# Mutating a minibinder against a YwqK family antitoxin

A phenylalanine on a β-strand, flanked by leucines, a tyrosine and a methionine, marks this site on a YwqK family antitoxin from Bacteroidota. A three-helix minibinder is modelled against those strands and the target's N-terminal helix.

Target sequence, possibly a single domain: MKIGAYIALVLLCGSLGAEGQAMNSPVPKRTDDINKTDSRGLKNGMWLNKQSSRMGEDGFSEFGTYDHGNKTGLWYKLNGEGELLAIETFRNNILDGEVKYYDKGKLTCVGYYRGLNPAHDFDTVRVIDPTDEKEVTRIIPTDKGTMRHGMWRFYDPENGRLVREEDYQVDEMIYHKDYDYSKEDSVYYQKRNAGMPHNKGRAYQPPLSKQVSYIKGS

Starting binder: SLKEELEEIVEKLPSMSLDELKDLLQQLYQFYQEDIEDSPDASEEERQMTIKVMAIIFEYIVEKQQ

All structures and binding changes here are computed, reflecting how a structure prediction model judges each interface, and none is measured. Each variant is compared with the template, the best design so far. Mutations are always in the binder.

## E37D and I51L

Loop residue Glu37 grazes target Leu74 and Lys100, while Ile51, in helix 3, packs against target Phe63, Tyr76 and Leu84. Predicted binding is much weaker, with no reliable pose. Both mutations are conservative, so shape or reach may matter, but their effects cannot be separated.

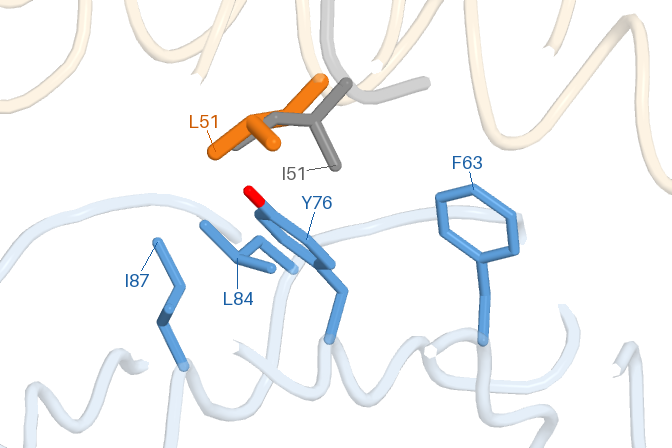
I51L beside target Phe63, Tyr76, Leu84 and Ile87, with the old side chain gray, the new one orange and target residues blue. Throughout, dashed lines are the polar contacts of just the one model drawn; the text follows the consensus of the predictions, so the two can differ.

## E5F and D23L

Glu5 rests on target Ile3 and Gly4, hydrogen bonding to the latter's backbone, and Asp23 forms a salt bridge with target Lys29. The variant underperforms in silico and cannot be placed confidently. Losing either polar interaction could be responsible.

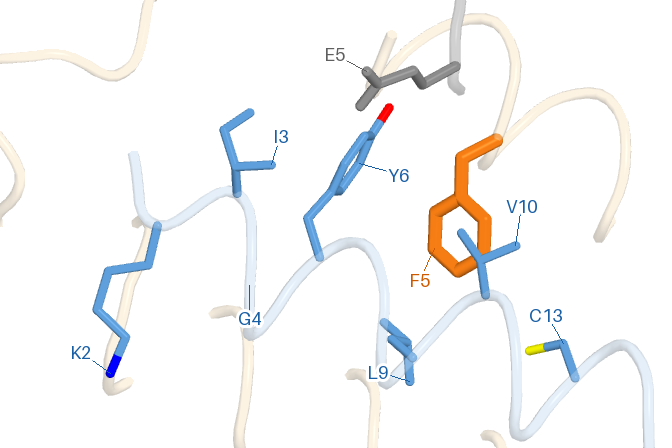
E5F near target Lys2, Ile3, Gly4 and Tyr6.

## Q27D and Q65K

Gln27 lies against target Tyr6 and Val10, and Gln65 hydrogen bonds to the backbone of target Ile34. By the model, this variant is far less likely to bind, and its position is uncertain. Aspartate's charge may suit its hydrophobic neighbors poorly, though neither mutation is tested alone.

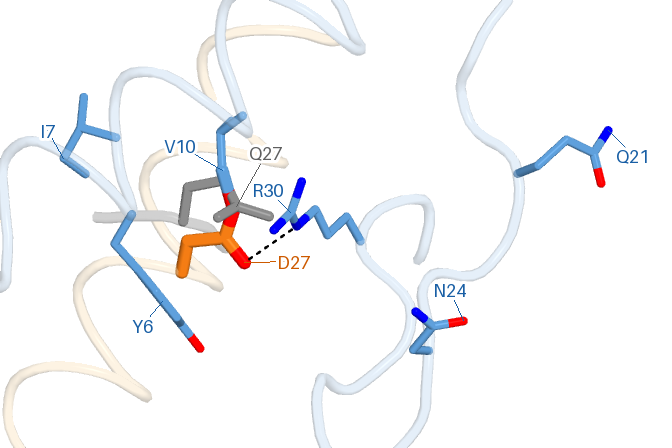
Q27D near target Tyr6, Ile7 and Val10.

## Q26T and E44I

Gln26 has no consistent partner, whereas Glu44 hydrogen bonds to target Tyr102. The predicted effect is negative, and no dependable pose emerges. Isoleucine cannot keep that bond, and both new residues are β-branched, which helices tend to disfavor.

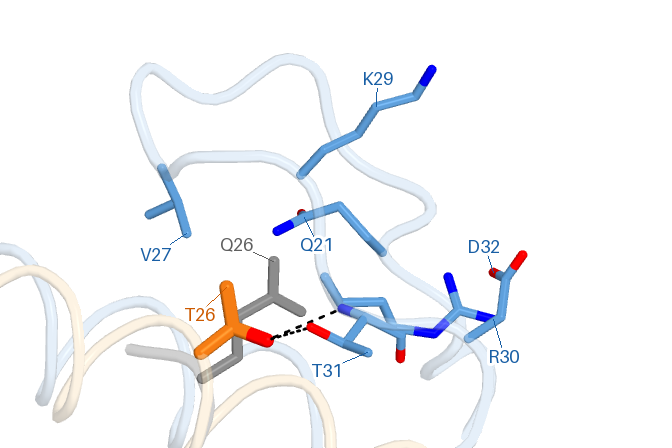
Q26T near target Lys29, Arg30 and Thr31.

## D23R and L28I

Asp23 pairs with target Lys29, and Leu28 contacts target Ile3. This combination is predicted to be damaging, and the model settles on no clear arrangement. Arginine might repel the lysine, or isoleucine might fit less well.

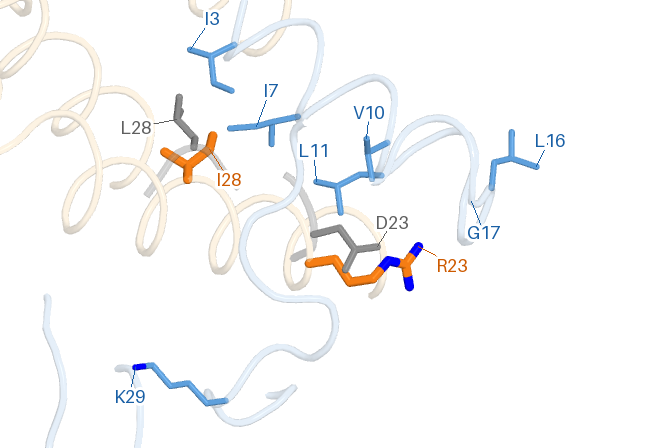
D23R and L28I with target Ile3, Ile7, Val10 and Lys29.

## Q26F and Q65D

Gln26 lacks a steady contact, and Gln65 bonds to the backbone of target Ile34. The variant outperforms in silico and becomes the template. Phe26 brushes target Pro28, Lys29 and Thr31, Asp65 skims target Lys36, and binder Lys22 now reaches target Ile34. These mostly light contacts do not reveal which mutation helps.

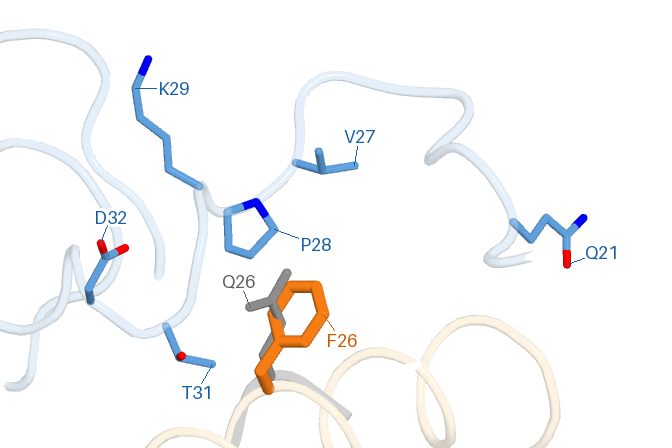
Q26F near target Pro28, Lys29 and Thr31.

## I51E and D65F

Ile51 sits among target Phe63, Tyr76 and Leu84, while Asp65 just reaches target Lys36. Predicted binding is far weaker, leaving no trustworthy pose. Burying a carboxylate among those nonpolar surfaces is a likely cost, although Phe65 may contribute.

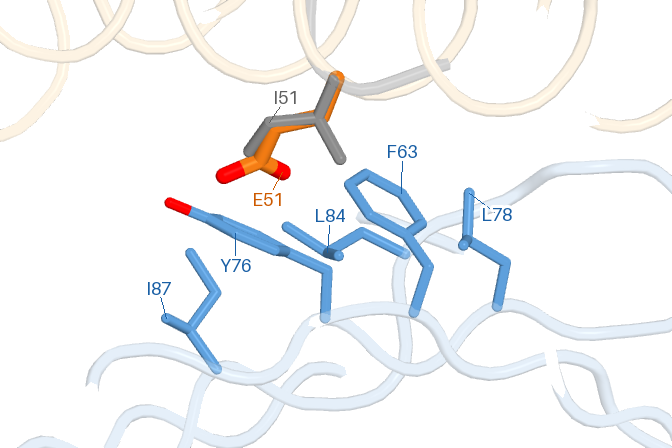
I51E laid onto the template's pose, with target Phe63, Tyr76, Leu78, Leu84 and Ile87.

## E20D and L24G

In helix 2, Glu20 has no regular partner and Leu24 packs against target Val10. The model finds the variant less likely to bind. Asp20 meets target Ser15, but Gly24 only grazes target Val10 and Leu11. The binder shifts, adding contacts through Phe26 while Leu2 and Glu5 leave target Ile3. Glycine probably removes useful packing and loosens the helix.

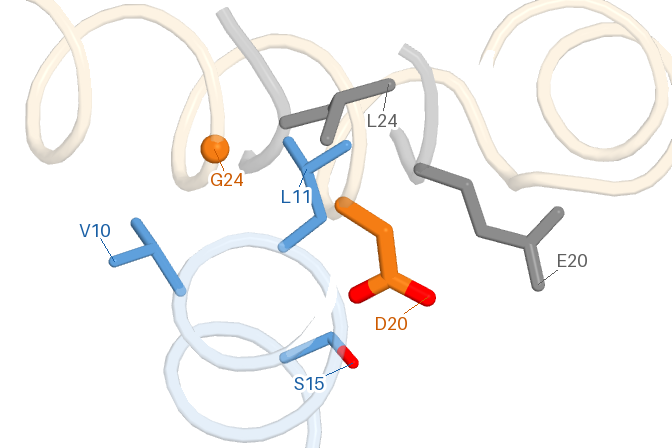
E20D and L24G with target Val10, Leu11 and Ser15.

## I51Y

Ile51, nestled against target Phe63, Tyr76 and Leu84, is now mutated alone. The predicted effect is strongly negative, with no credible placement. Tyrosine is probably too large, and since leucine and glutamate also appear in poor variants, this pocket seems selective for both shape and hydrophobicity.

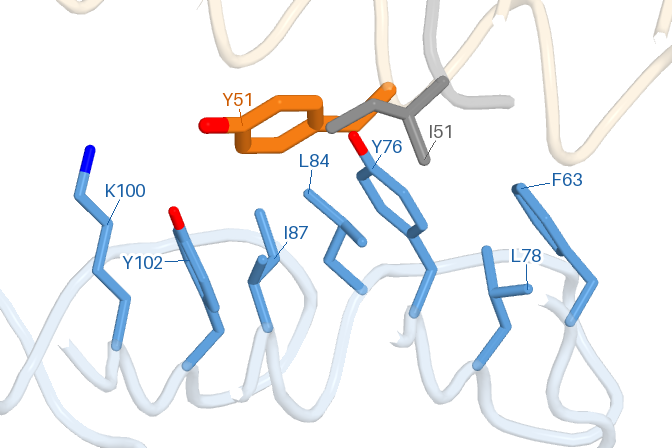
I51Y among target Phe63, Tyr76, Leu78, Leu84 and Ile87.

## F26W

Phe26 lightly touches target Pro28, Lys29 and Thr31. Tryptophan here underperforms in silico. It packs against target Arg30 and Met46 in a shifted pose, where binder Ile51 gains target Ile87 and binder Lys52 loses target Gly82. The larger ring may force a poorer overall fit.

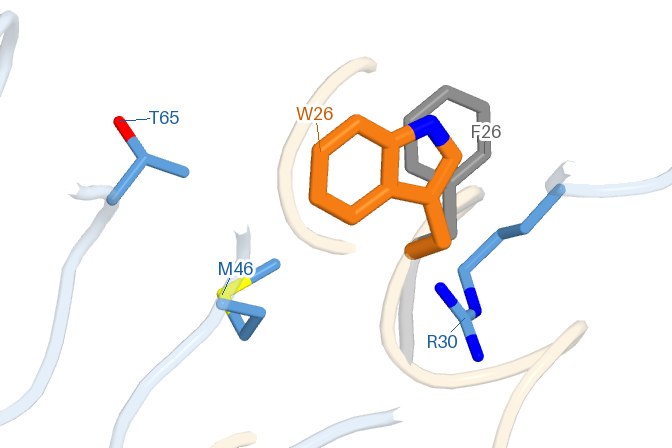
F26W with target Arg30, Met46 and Thr65, the old binder laid onto the new pose.

## A55V

Ala55, in helix 3, contacts target Phe63 and Leu78. Valine is predicted to be highly damaging. It keeps the same partners, and binder Lys52 leaves target Gly82, which hardly explains so large an effect. Branching next to the backbone may crowd the interface or strain the helix.

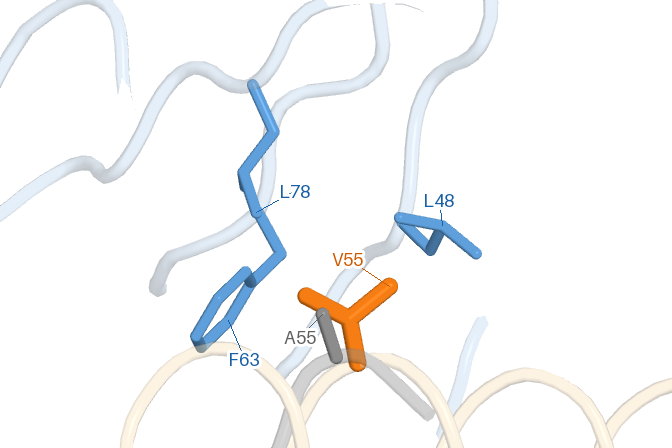
A55V beside target Leu48, Phe63 and Leu78.

## E37Y and D65K

Glu37 and Asp65 make only glancing contact with target Leu74 and Lys36, respectively. Predicted binding is stronger, so both mutations enter the template. Tyr37 packs against target Leu74, Glu98 and Lys100 and hydrogen bonds to Glu98. Lys65 meets target Asp33 and bonds to the backbone of target Ile34. The pose shifts, and binder Tyr29 gains a hydrogen bond to target Thr65. Either mutation could help, as each replaces an acid with a group better suited to a nearby target acid.

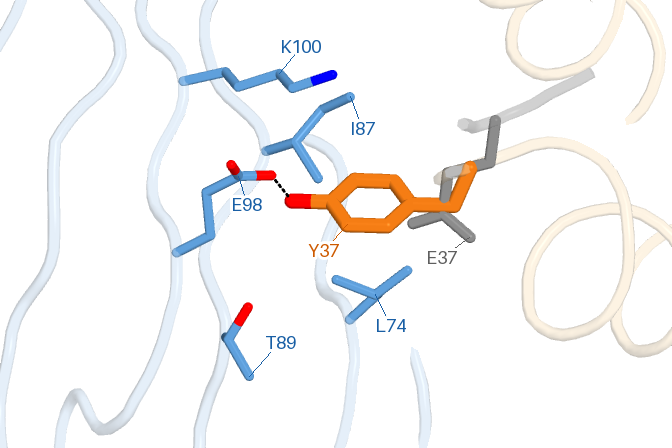
E37Y with target Leu74, Ile87, Glu98 and Lys100.

## Y37E

This reversion changes the tyrosine touching target Leu74, Glu98 and Lys100 while keeping binder Lys65. The variant is much less likely to bind, by the model. The pose moves, and Glu37 only skims target Leu74. Tyrosine thus matters in this template, probably through ring packing and its hydrogen bond.

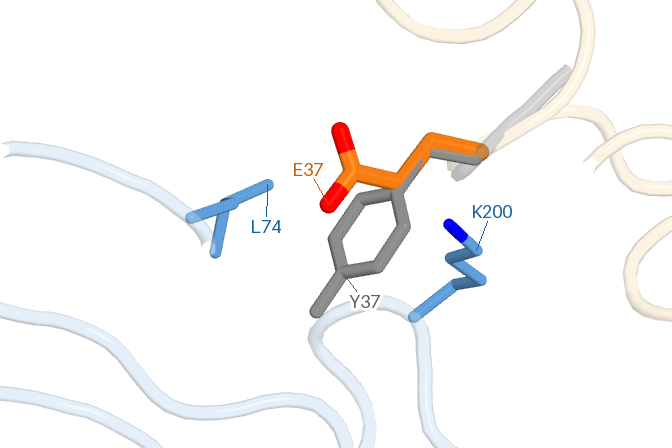
Y37E with target Leu74 and Lys200, the old binder laid onto the new pose.

## Y37K and E59I

Tyr37 spans target Leu74, Glu98 and Lys100, and Glu59 forms a salt bridge with target Lys50. Together the mutations have a negative predicted effect. Lys37 keeps only target Leu74, Ile59 grazes target Leu48, and binder Tyr29 loses its bond to target Thr65. Giving up the ring, the salt bridge or both could account for this.

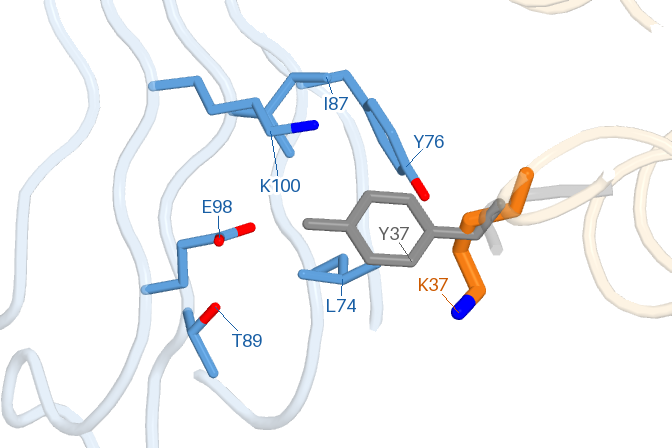
Y37K near target Leu74, Glu98 and Lys100.

## E11K and Q27S

Glu11 has no lasting target contact, and Gln27 leans on target Tyr6. The pair is predicted to be tolerated, with essentially no change, so the template stays. Lys11 remains unengaged and Ser27 still touches target Tyr6, although binder Ala55 loses target Phe63. Neither position appears to need its original side chain.

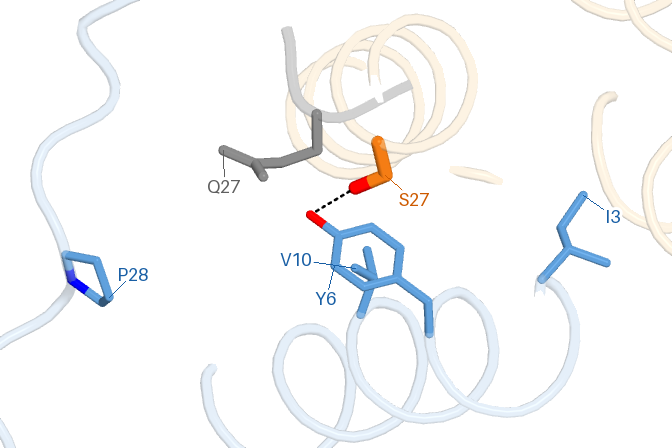
Q27S near target Ile3, Tyr6 and Val10.

## A55L

Ala55 offers only a methyl group to target Phe63 and Leu78. Leucine is predicted to be highly advantageous and joins the template. It keeps both partners and adds target Leu48 and Ser61, while binder Ile51 gains target Leu78. Leucine branches farther from the backbone than valine, which probably lets it fill the space while suiting the helix.

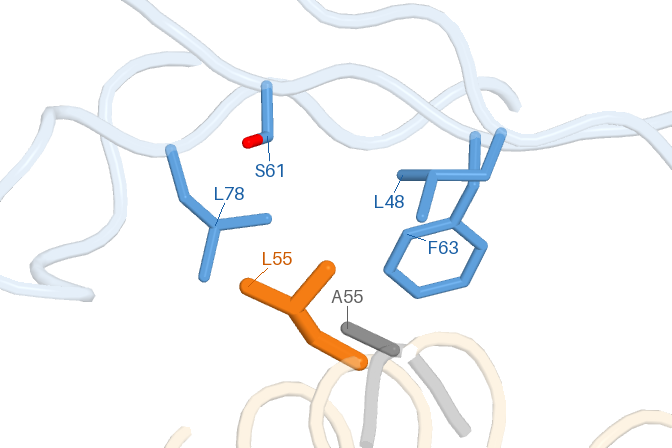
A55L among target Leu48, Ser61, Phe63 and Leu78.

## L55N

Leu55 packs against target Leu48, Ser61, Phe63 and Leu78. Asparagine underperforms badly in silico. It retains only Phe63 and Leu78, and binder Ile51 loses target Leu78. Despite a similar branching pattern, the polar amide seems a poor match for this greasy surface.

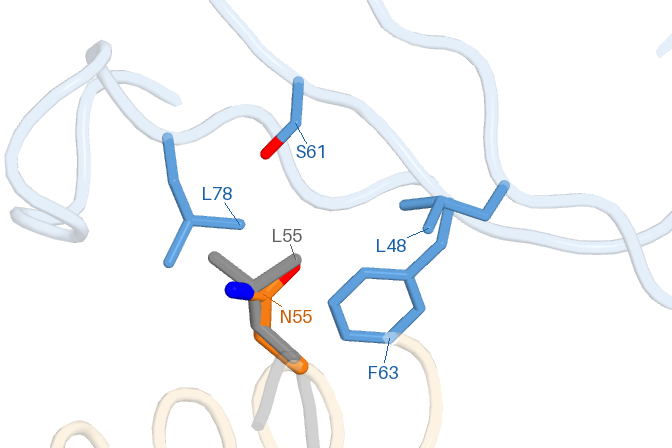
L55N among target Leu48, Ser61, Phe63 and Leu78.

## F58L

Phe58 covers target Ile34, Met46, Trp47, Leu48 and Phe63. With leucine, predicted binding is weaker. Target Met46 and Trp47 slip out of reach, and binder Met16, Leu25 and Tyr29 also lose contacts. The broad ring probably bridges this patch better and steadies the surrounding packing.

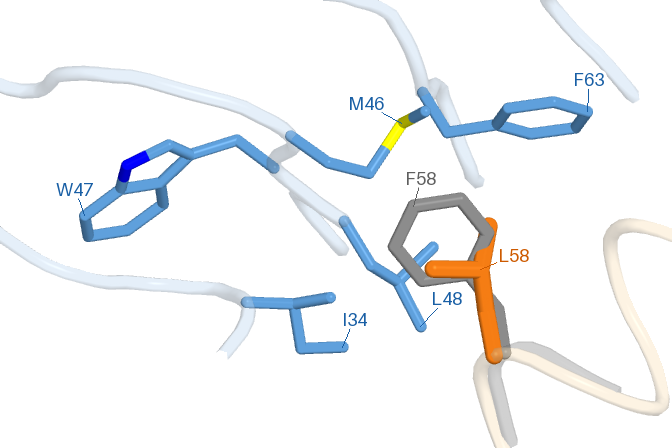
F58L beside target Ile34, Met46, Trp47, Leu48 and Phe63.

## The resulting design

The best design carries Q26F, E37Y, A55L and Q65K. The model is confident in its interface and finds it far more likely to bind than the starting binder.

Final binder: SLKEELEEIVEKLPSMSLDELKDLLFQLYQFYQEDIYDSPDASEEERQMTIKVMLIIFEYIVEKKQ

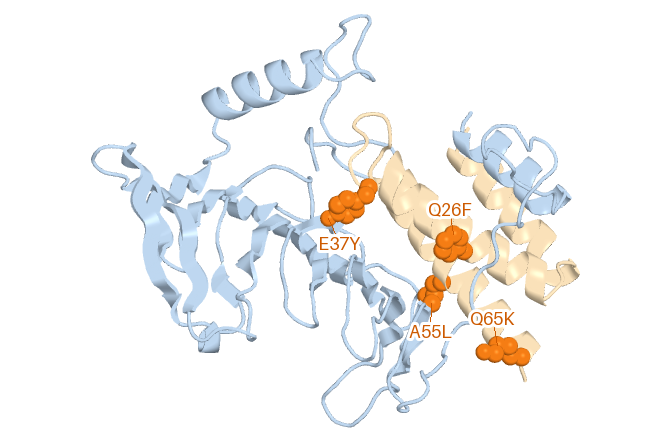
The final complex, with the target pale blue, the binder pale orange and side chains that differ from the start as orange spheres.

## What this target wants

The predictions favor closely fitted hydrophobic side chains from helix 3 around target Phe63: isoleucine at binder position 51, leucine at 55 and phenylalanine at 58. They also favor tyrosine at 37, packing on target Leu74 and hydrogen bonding to target Glu98, and phenylalanine over tryptophan at 26.

Evidence from paired mutations is less certain. It supports keeping binder Leu24 against the target's helix, and binder Glu44, Glu59 and Lys65 beside target Tyr102, Lys50 and Asp33, respectively. Binder positions 11 and 27 appear to allow some change.

The modelled results argue against a bulky ring or a charge at binder position 51, valine or a polar amide at 55, a smaller side chain at 58, and a charged replacement for Tyr37.